Client: The target is an LLM class flavin-dependent oxidoreductase from the Terrabacteria group: MIKVAVMMSATIRDGGGFLAEVRALEAAGAEMIGLDGDGPEHQIIVGAIAAVTQRVRLRIGAPDHAAILQQLSRGRVVVGEPEGETWVKVPIPPDKSAWAATLADQEAAGATGIIVAWDPRLVDLLRNPEPDDRSDLLMSTG

The starting nanobody, numbered sequentially, is: QVQLQESGGGLVQAGGSLRLSCAASGNTDSNDFMGWYRQAPGKEREFVAAIFGDDFTMYADSVKGRFTISRDNAKNTVYLQMNSLKPEDTAVYYCASGLGEYWGQGTQVTVSS

Backbone model:
């Protein structure tokens, strides 16, 4: 199954809401979370993400503070792209059908995962990548 | 529902030392992030130091080796020990909790040449 990395914005107006969204992305199955931009506040935000998550990998662009962030996250920090993995940046698709097609195309191309900018639809897209249609459980007789 | 109060600022000569304190009251979690920021006149706020949990610390390059952040969880207090102070360290120093949701009112540090 192709994996999804989410790039969060560092422009934070509501830290509690930001961290709740990060936890929701982890619970929905995001593999990796990164943070756009740079500067000293950037690393504090990554540290906060590390402290409130349990599984998701944390992508940073440079090794600054990587050692302490690795300790805080219990080994979940990635600097740049992980060795032996292929991650492809894609724009957030316009709908679920385009999302499903993007995932299928990148999986067929051998990518490990896709990288998308945060979007309020992502939790739903991660949990329900296709429109929910349970009619396949009833099996057609015609 | 978190209140932060800084203290310990003042006037000091270059090369001197100060220790800032930030007492937290209200519902604070031992896993909360605490940090120090500063703002000089006419400049944007900048990061100084942060502490994550009990012993993970991070510093701005401009203060690394001179400043030390620490905390006393029994007192709900974070400290910033500032050594080898320079005129460039002159600023209002703010204590912050979370990702910036809770701020103190600030304490002035003035370093004379």
């Amino acid at each position: 199954m192709i994996k999804v990395a989410v790039m969060m914005s560092a422009t934070i107006r509501d830290g509690g809401g930001f961290l709740a969204e990060v936890r929701a992305l982890e619970a929905a199955g995001a593999e990796m979370i990164g943070l756009d931009g740079d500067g000293p506040e950037h690393q504090i935000i990554v540290g906060a993400i590390a402290a409130v998550t349990q599984r998701v990998r944390l992508r940073i662009g440079a090794p600054d503070h990587a050692a302490i962030l690795q300790q805080l996250s219990r080994g979940r920090v990635v600097v740049g792209e992980p060795e032996g993995e292929t991650w492809v940046k894609v724009p957030i698709p316009p709908d679920k059908s385009a999302w499903a097609a993007t995932l299928a195309d990148q999986e067929a191309a051998g990518a490990t995962g896709i990288i998308v900018a945060w979007d309020p639809r992502l939790v739903d897209l991660l949990r329900n990548p296709e429109p929910d249609d349970r009619s396949d459980l009833l099996m057609s007789t015609g | 529902q978190v209140q932060l109060q800084e203290s310990g600022g003042g006037l000091v000569q270059a090369g001197g030392s100060l220790r800032l304190s930030c007492a937290a009251s209200g519902n604070t979690d031992s896993n909360d992030f605490m940090g120090w920021y500063r703002q000089a006149p006419g400049k944007e706020r900048e990061f100084v130091a942060a502490i994550f949990g009990d012993d993970f610390t991070m510093y701005a390059d401009s203060v690394k080796g001179r400043f030390t952040i620490s905390r006393d969880n029994a007192k709900n207090t974070v400290y910033l020990q500032m050594n080898s102070l320079k005129p460039e360290d002159t600023a209002v120093y703010y204590c912050a909790s979370g990702l910036g949701e809770y701020w103190g009112q600030g304490t002035q540090v003035t370093v004379s040449s």

Consultant: All structures and binding effects here are computed predictions, not measurements.

Client: For the first round, how do you rate F33E+G100W in the nanobody?

Consultant: Highly beneficial to predicted binding. The starting nanobody has no reliable placement, but now E33 in CDR1 rests against target I44 and A48, and W100 in CDR3 against target E41, I44 and I45. The tryptophan plausibly covers greasy helix surface that glycine cannot, though the edits share the credit. This becomes the working design.

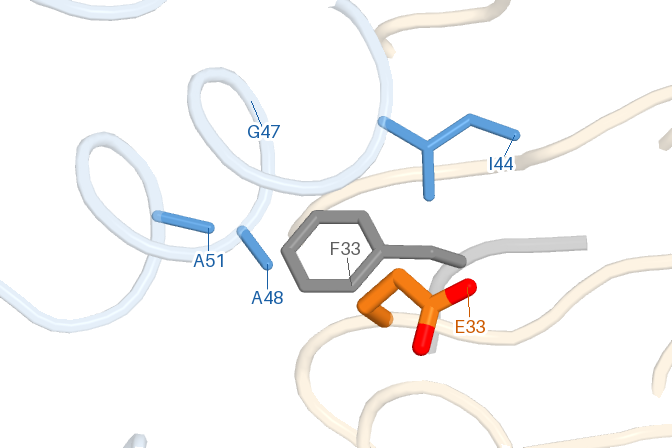
F33E beside target I44, G47, A48 and A51, with the old side chain gray, the new one orange and target residues blue. Each close-up shows one of several predicted models, with close polar atoms joined by dashes; the text follows the consensus of the predictions, so the two can differ.

Client: Would it be true to say D32I+F52I+L99F impairs recognition?

Consultant: Not true; predicted recognition improves. I32 keeps the aspartate's contact with target V52 and adds L19, nonpolar neighbors that should suit isoleucine. In CDR2, I52 retains target I44 and G47 but gives up A48 and L72. In CDR3, F99 keeps target F18, L19, I45 and A48, trading I44 for I12 and G15. All three carry forward.

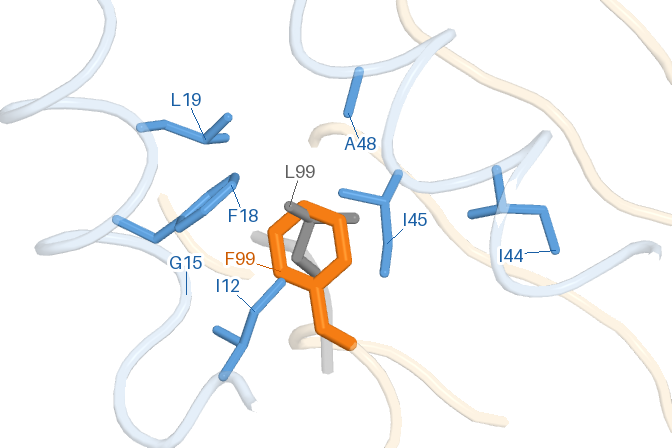
L99F with target I12, G15, F18, L19, I44, I45 and A48.

Client: Does D29E+E33L+F56L hold the target more tightly?

Consultant: Seemingly not; the predicted grip loosens sharply, leaving no dependable pose. D29 only grazes target L19, whereas E33 lies on I44 and CDR2's F56 on I68 and L72. Losing that ring may matter, but the edits cannot be separated. The working design stays.

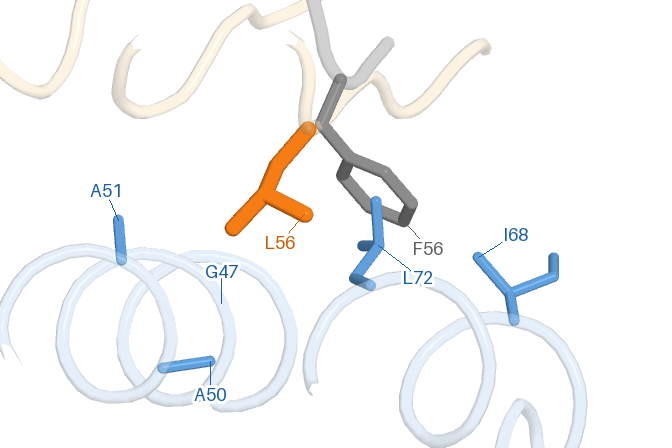
F56L with target G47, A50, A51, I68 and L72.

Client: Does E33T+F56R impair binding?

Consultant: Yes, severely in the prediction, and the binder finds no settled position. Threonine shortens the side chain on target I44, while arginine brings charge to the nonpolar I68 and L72, probably a poor match. Neither is kept.

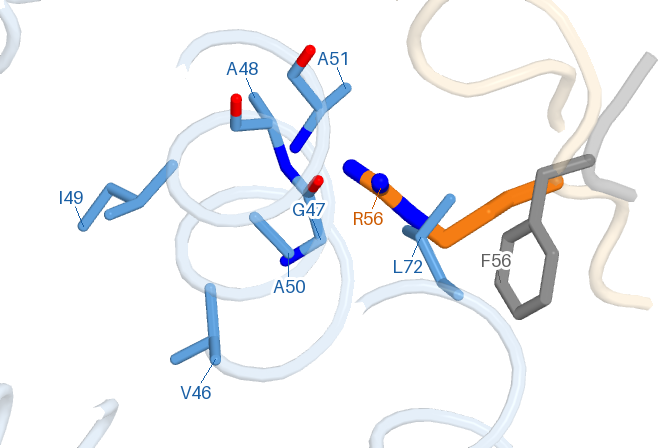
F56R overlaid on the earlier pose, near target V46 to A51 and L72.

Client: How would you rate F99L+E101D?

Consultant: Beneficial, most likely, by the prediction. The restored L99 keeps all of phenylalanine's target contacts except I12. In CDR3, E101 only skims the target's R13 to G15 loop, whereas the shorter D101 sits against G15 and hydrogen-bonds to the backbone of G15 and G16. Those bonds may outweigh repulsion from nearby target D14. Binder I32 also shifts from target L19 to A51. Both edits join the working design.

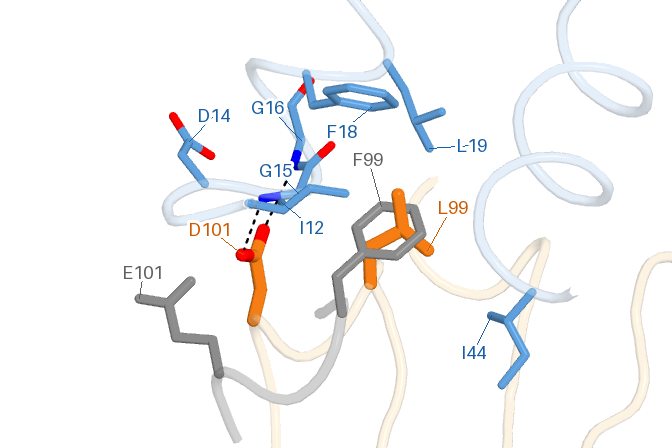
F99L+E101D with target I12, D14, G15, G16, F18, L19 and I44.

Client: Suppose I say I32G+F56W impairs recognition. True?

Consultant: True; predicted recognition suffers greatly. I32 lies against target A51 and V52, while glycine only brushes A51. W56 keeps target I68 and L72 and adds L69, so the lost packing at binder position 32 is the more visible suspect, though the larger ring may also cost something. Both are dropped.

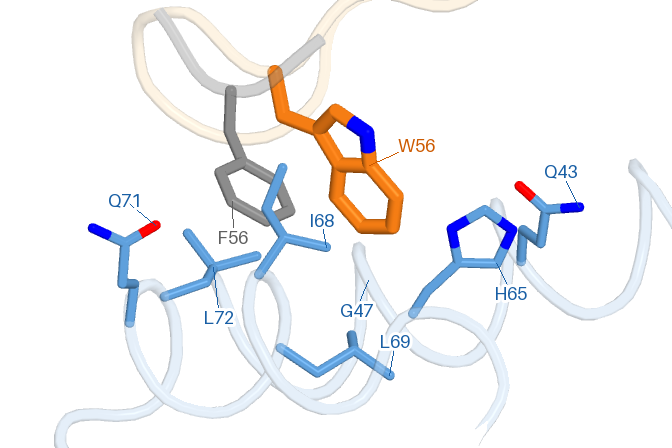
F56W with target Q43, G47, H65, I68, L69, Q71 and L72.

Client: Is the grip tighter with A50Y+W100I?

Consultant: Seemingly not; it is predicted to be far looser. In CDR2, Y50 touches target I44 just as alanine does. I100 leaves tryptophan's site on target E41, I44 and I45 for I12 and R13. Binder E33 loses I44 too, although F56 gains Q71. Uncovering that helix patch may explain the decline. The working design stands.

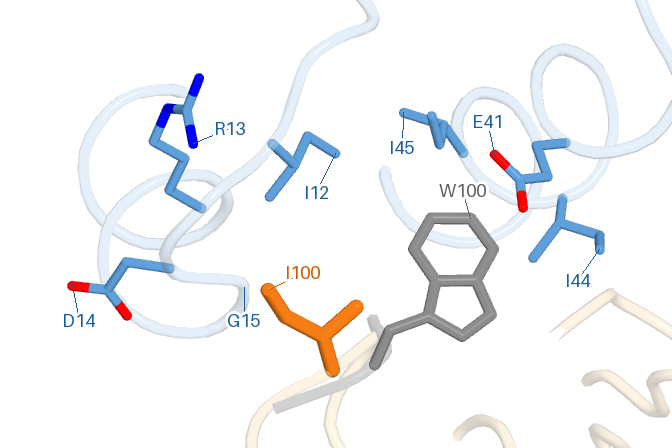
W100I with target I12, R13, D14, G15, E41, I44 and I45.

Client: Is binding impaired by I52Y+M58W+D101M?

Consultant: Yes, predicted binding falls steeply, with no credible pose. In the working design, I52 meets target G47 and L72, and CDR2's M58 meets Q43 and I44. Larger rings could crowd these spots, and methionine's side chain cannot replace D101's hydrogen bonds. None carries forward.

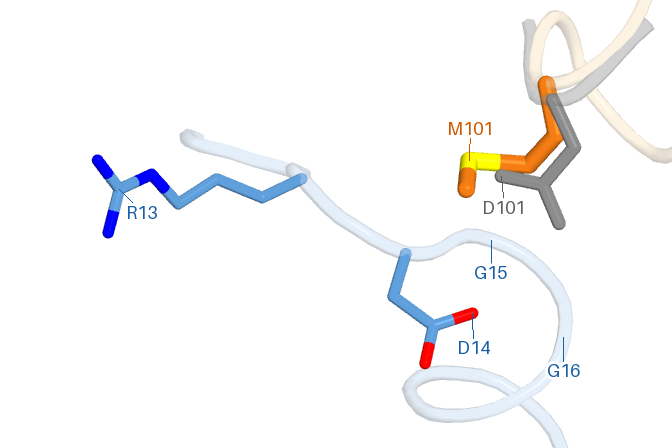
D101M overlaid on the earlier pose, near target R13, D14, G15 and G16.

Client: What is your rating of I52K+F56I?

Consultant: Very harmful, according to the prediction; the complex becomes uncertain. Lysine would put a charge against target G47 and L72, which offer no countercharge, and isoleucine removes the flat ring from I68 and L72. Either could be responsible, and both are discarded.

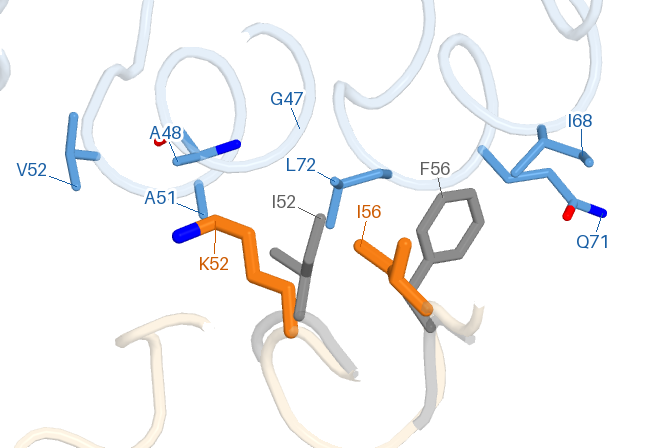
I52K+F56I overlaid on the earlier pose, near target G47, A48, A51, V52, I68, Q71 and L72.

Client: True or false: I32L+I52T impairs recognition?

Consultant: True; predicted recognition is much poorer, without a trustworthy placement. Leucine moves the branch point of the side chain on target A51 and V52, and threonine is smaller and more polar against G47 and L72. That such modest changes cost so much suggests a shape-sensitive fit. Both isoleucines stay.

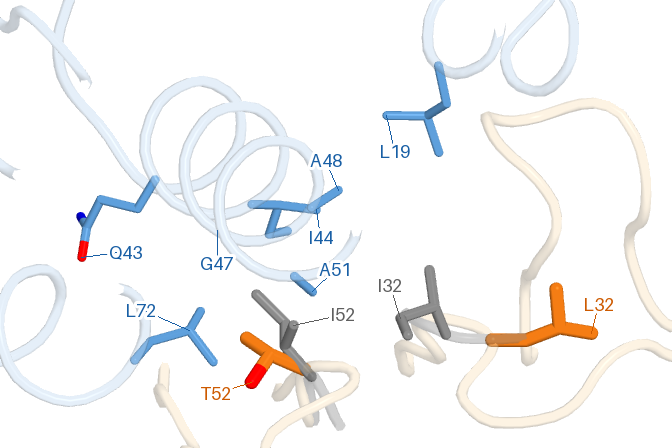
I32L+I52T overlaid on the earlier pose, near target L19, Q43, I44, G47, A48, A51 and L72.

Client: Does I32Y+L99Y+D101S hold on more firmly?

Consultant: Seemingly not; the modelled hold weakens greatly and no clear pose emerges. L99 nestles among target G15, F18, L19, I45 and A48. Phenylalanine fits there earlier, so tyrosine's hydroxyl may be more troublesome than its ring. Y32 also adds bulk by target A51 and V52, and serine may miss D101's backbone partners. Nothing is kept.

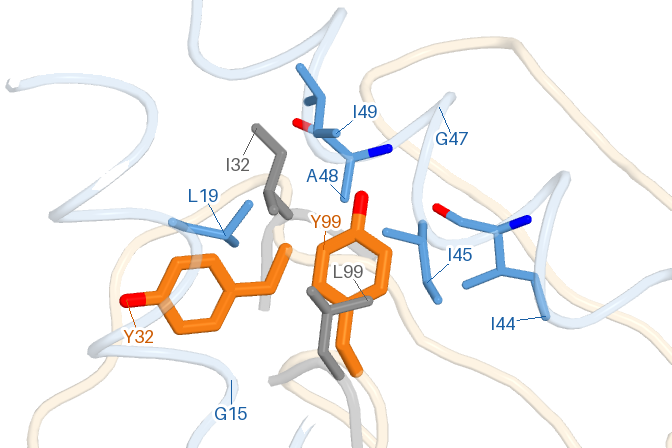
I32Y+L99Y overlaid on the earlier pose, near target G15, L19, I44, I45, G47, A48 and I49.

Client: Does E33M+G98N hurt binding?

Consultant: Yes, predicted binding is impaired. M33 lies on target I44 as glutamate does. In CDR3, N98 grazes target G15 and G16 like glycine, and now L19 too. These similar contacts do not explain the loss. The working design is unchanged.

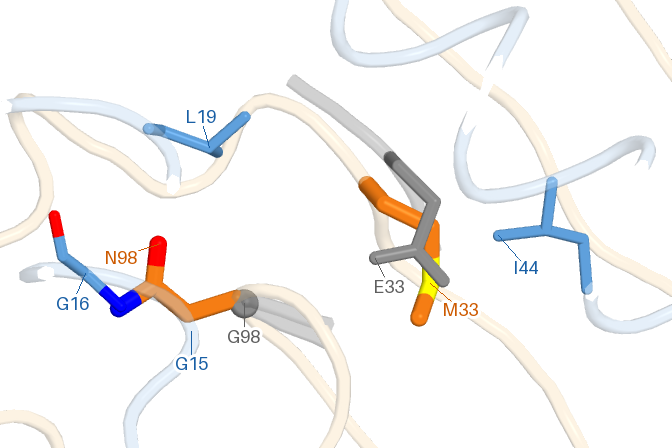
E33M+G98N with target G15, G16, L19 and I44.

Client: How does F56H+L99E rate?

Consultant: Strongly harmful in the prediction, which cannot place the binder reliably. Glutamate would bury a charge among target F18, L19 and I45, and histidine offers I68 and L72 a smaller, more polar ring. Both plausibly weaken hydrophobic packing, and neither is retained.

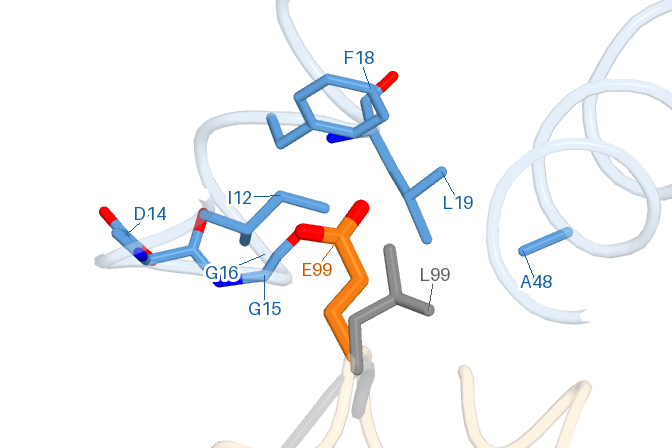
L99E overlaid on the earlier pose, near target I12, D14, G15, G16, F18, L19 and A48.

Client: Would G53M+F56Y+M58F impair recognition?

Consultant: No; recognition is predicted to improve. In CDR2, G53 has no consistent partner, while M53 reaches target A51 and L72. Y56 keeps target I68 and L72 and adds Q71. F58 keeps target Q43 and exchanges I44 for H65, I68 and L69. Together they cover more of the helix bearing I68, a likely source of the gain. This is the new working design.

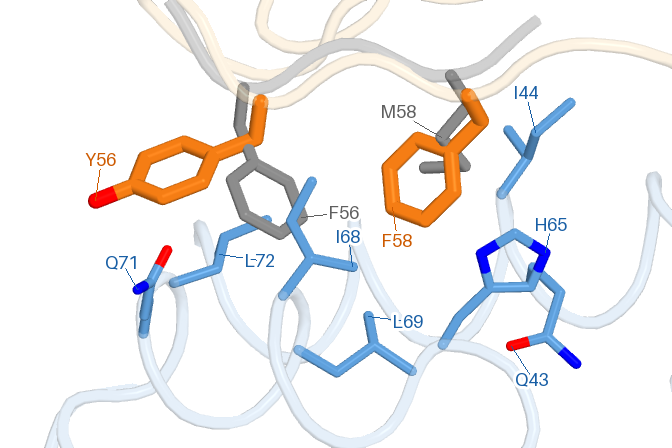
F56Y+M58F with target Q43, I44, H65, I68, L69, Q71 and L72.

Client: Does Y56T+T57G+D101V tighten the hold?

Consultant: Seemingly not; the predicted hold is far weaker. T56 keeps target L72 but loses I68 and Q71, while binder position 57 only skims I68 either way. V101 touches target D14 and forfeits the hydrogen bonds to G15 and G16. Target L72 also passes from binder M53 to F58. Removing the charge near D14 apparently cannot offset the losses, so the working design stays.

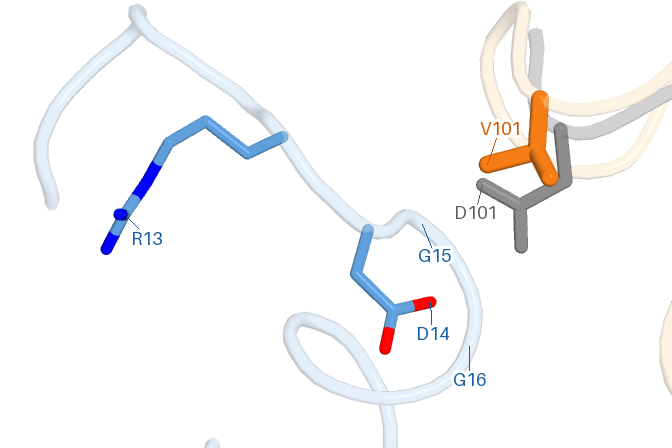
D101V with target R13, D14, G15 and G16.

Client: Does I52V+L99D impair binding?

Consultant: Yes, heavily, as predicted binding goes, and no convincing pose remains. Valine shortens the reach toward target G47 and L72. Aspartate, like glutamate earlier, brings charge into leucine's greasy site by target F18 and L19, probably at a high cost. Both are dropped.

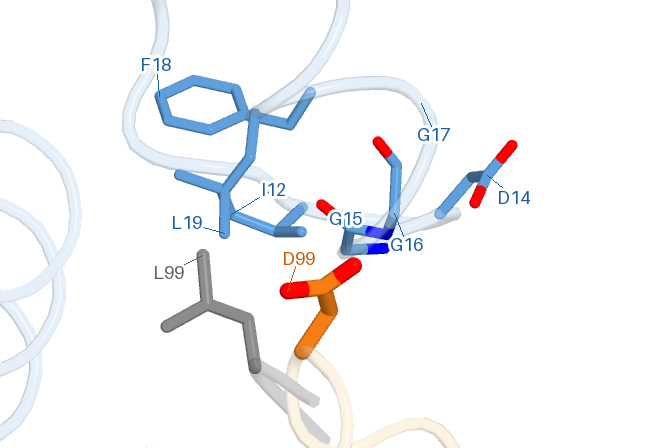
L99D overlaid on the earlier pose, near target I12 and D14 to L19.

Client: Which design is best overall?

Consultant: The working design from round 14, carrying D32I+F33E+F52I+G53M+F56Y+M58F+G100W+E101D. It has a confidently modelled interface and far better predicted binding than the start: QVQLQESGGGLVQAGGSLRLSCAASGNTDSNIEMGWYRQAPGKEREFVAAIIMDDYTFYADSVKGRFTISRDNAKNTVYLQMNSLKPEDTAVYYCASGLWDYWGQGTQVTVSS

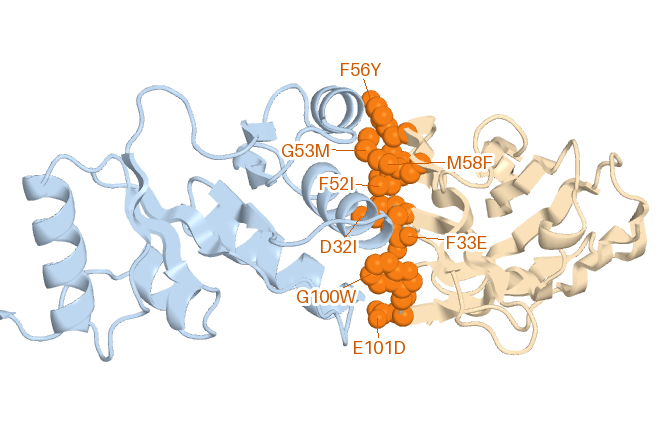
The final complex, with the target pale blue, the binder pale orange and side chains that differ from the start as orange spheres.

Client: What does this target want from a binder?

Consultant: The predictions favor broad nonpolar coverage of its helices, with a polar anchor at the edge. Every round combines edits, so individual preferences are inferences.

In CDR3, they favor leucine at 99, or perhaps phenylalanine, against target F18, L19, I45 and A48; tryptophan at 100 over target I12, E41, I44 and I45; and aspartate at 101 bonding to the target's G15 and G16 backbone.

In CDR2, they favor isoleucine at 52 and methionine at 53 around target G47, A51 and L72, with tyrosine at 56 and phenylalanine at 58 along target H65 to L72. In CDR1, I32 ends up against target A48, while E33 joins binder A50 and framework F47 on target I44. Why glutamate suits that spot is unclear.

They disfavor charge at binder positions 52, 56 and 99, stripping the side chain from 32, shrinking 56 or 100, and giving up D101's hydrogen bonds. Bulk alone is no guide, since variants with tyrosine at 32, 50, 52 or 99, or tryptophan at 56 or 58, all fare much worse in the predictions.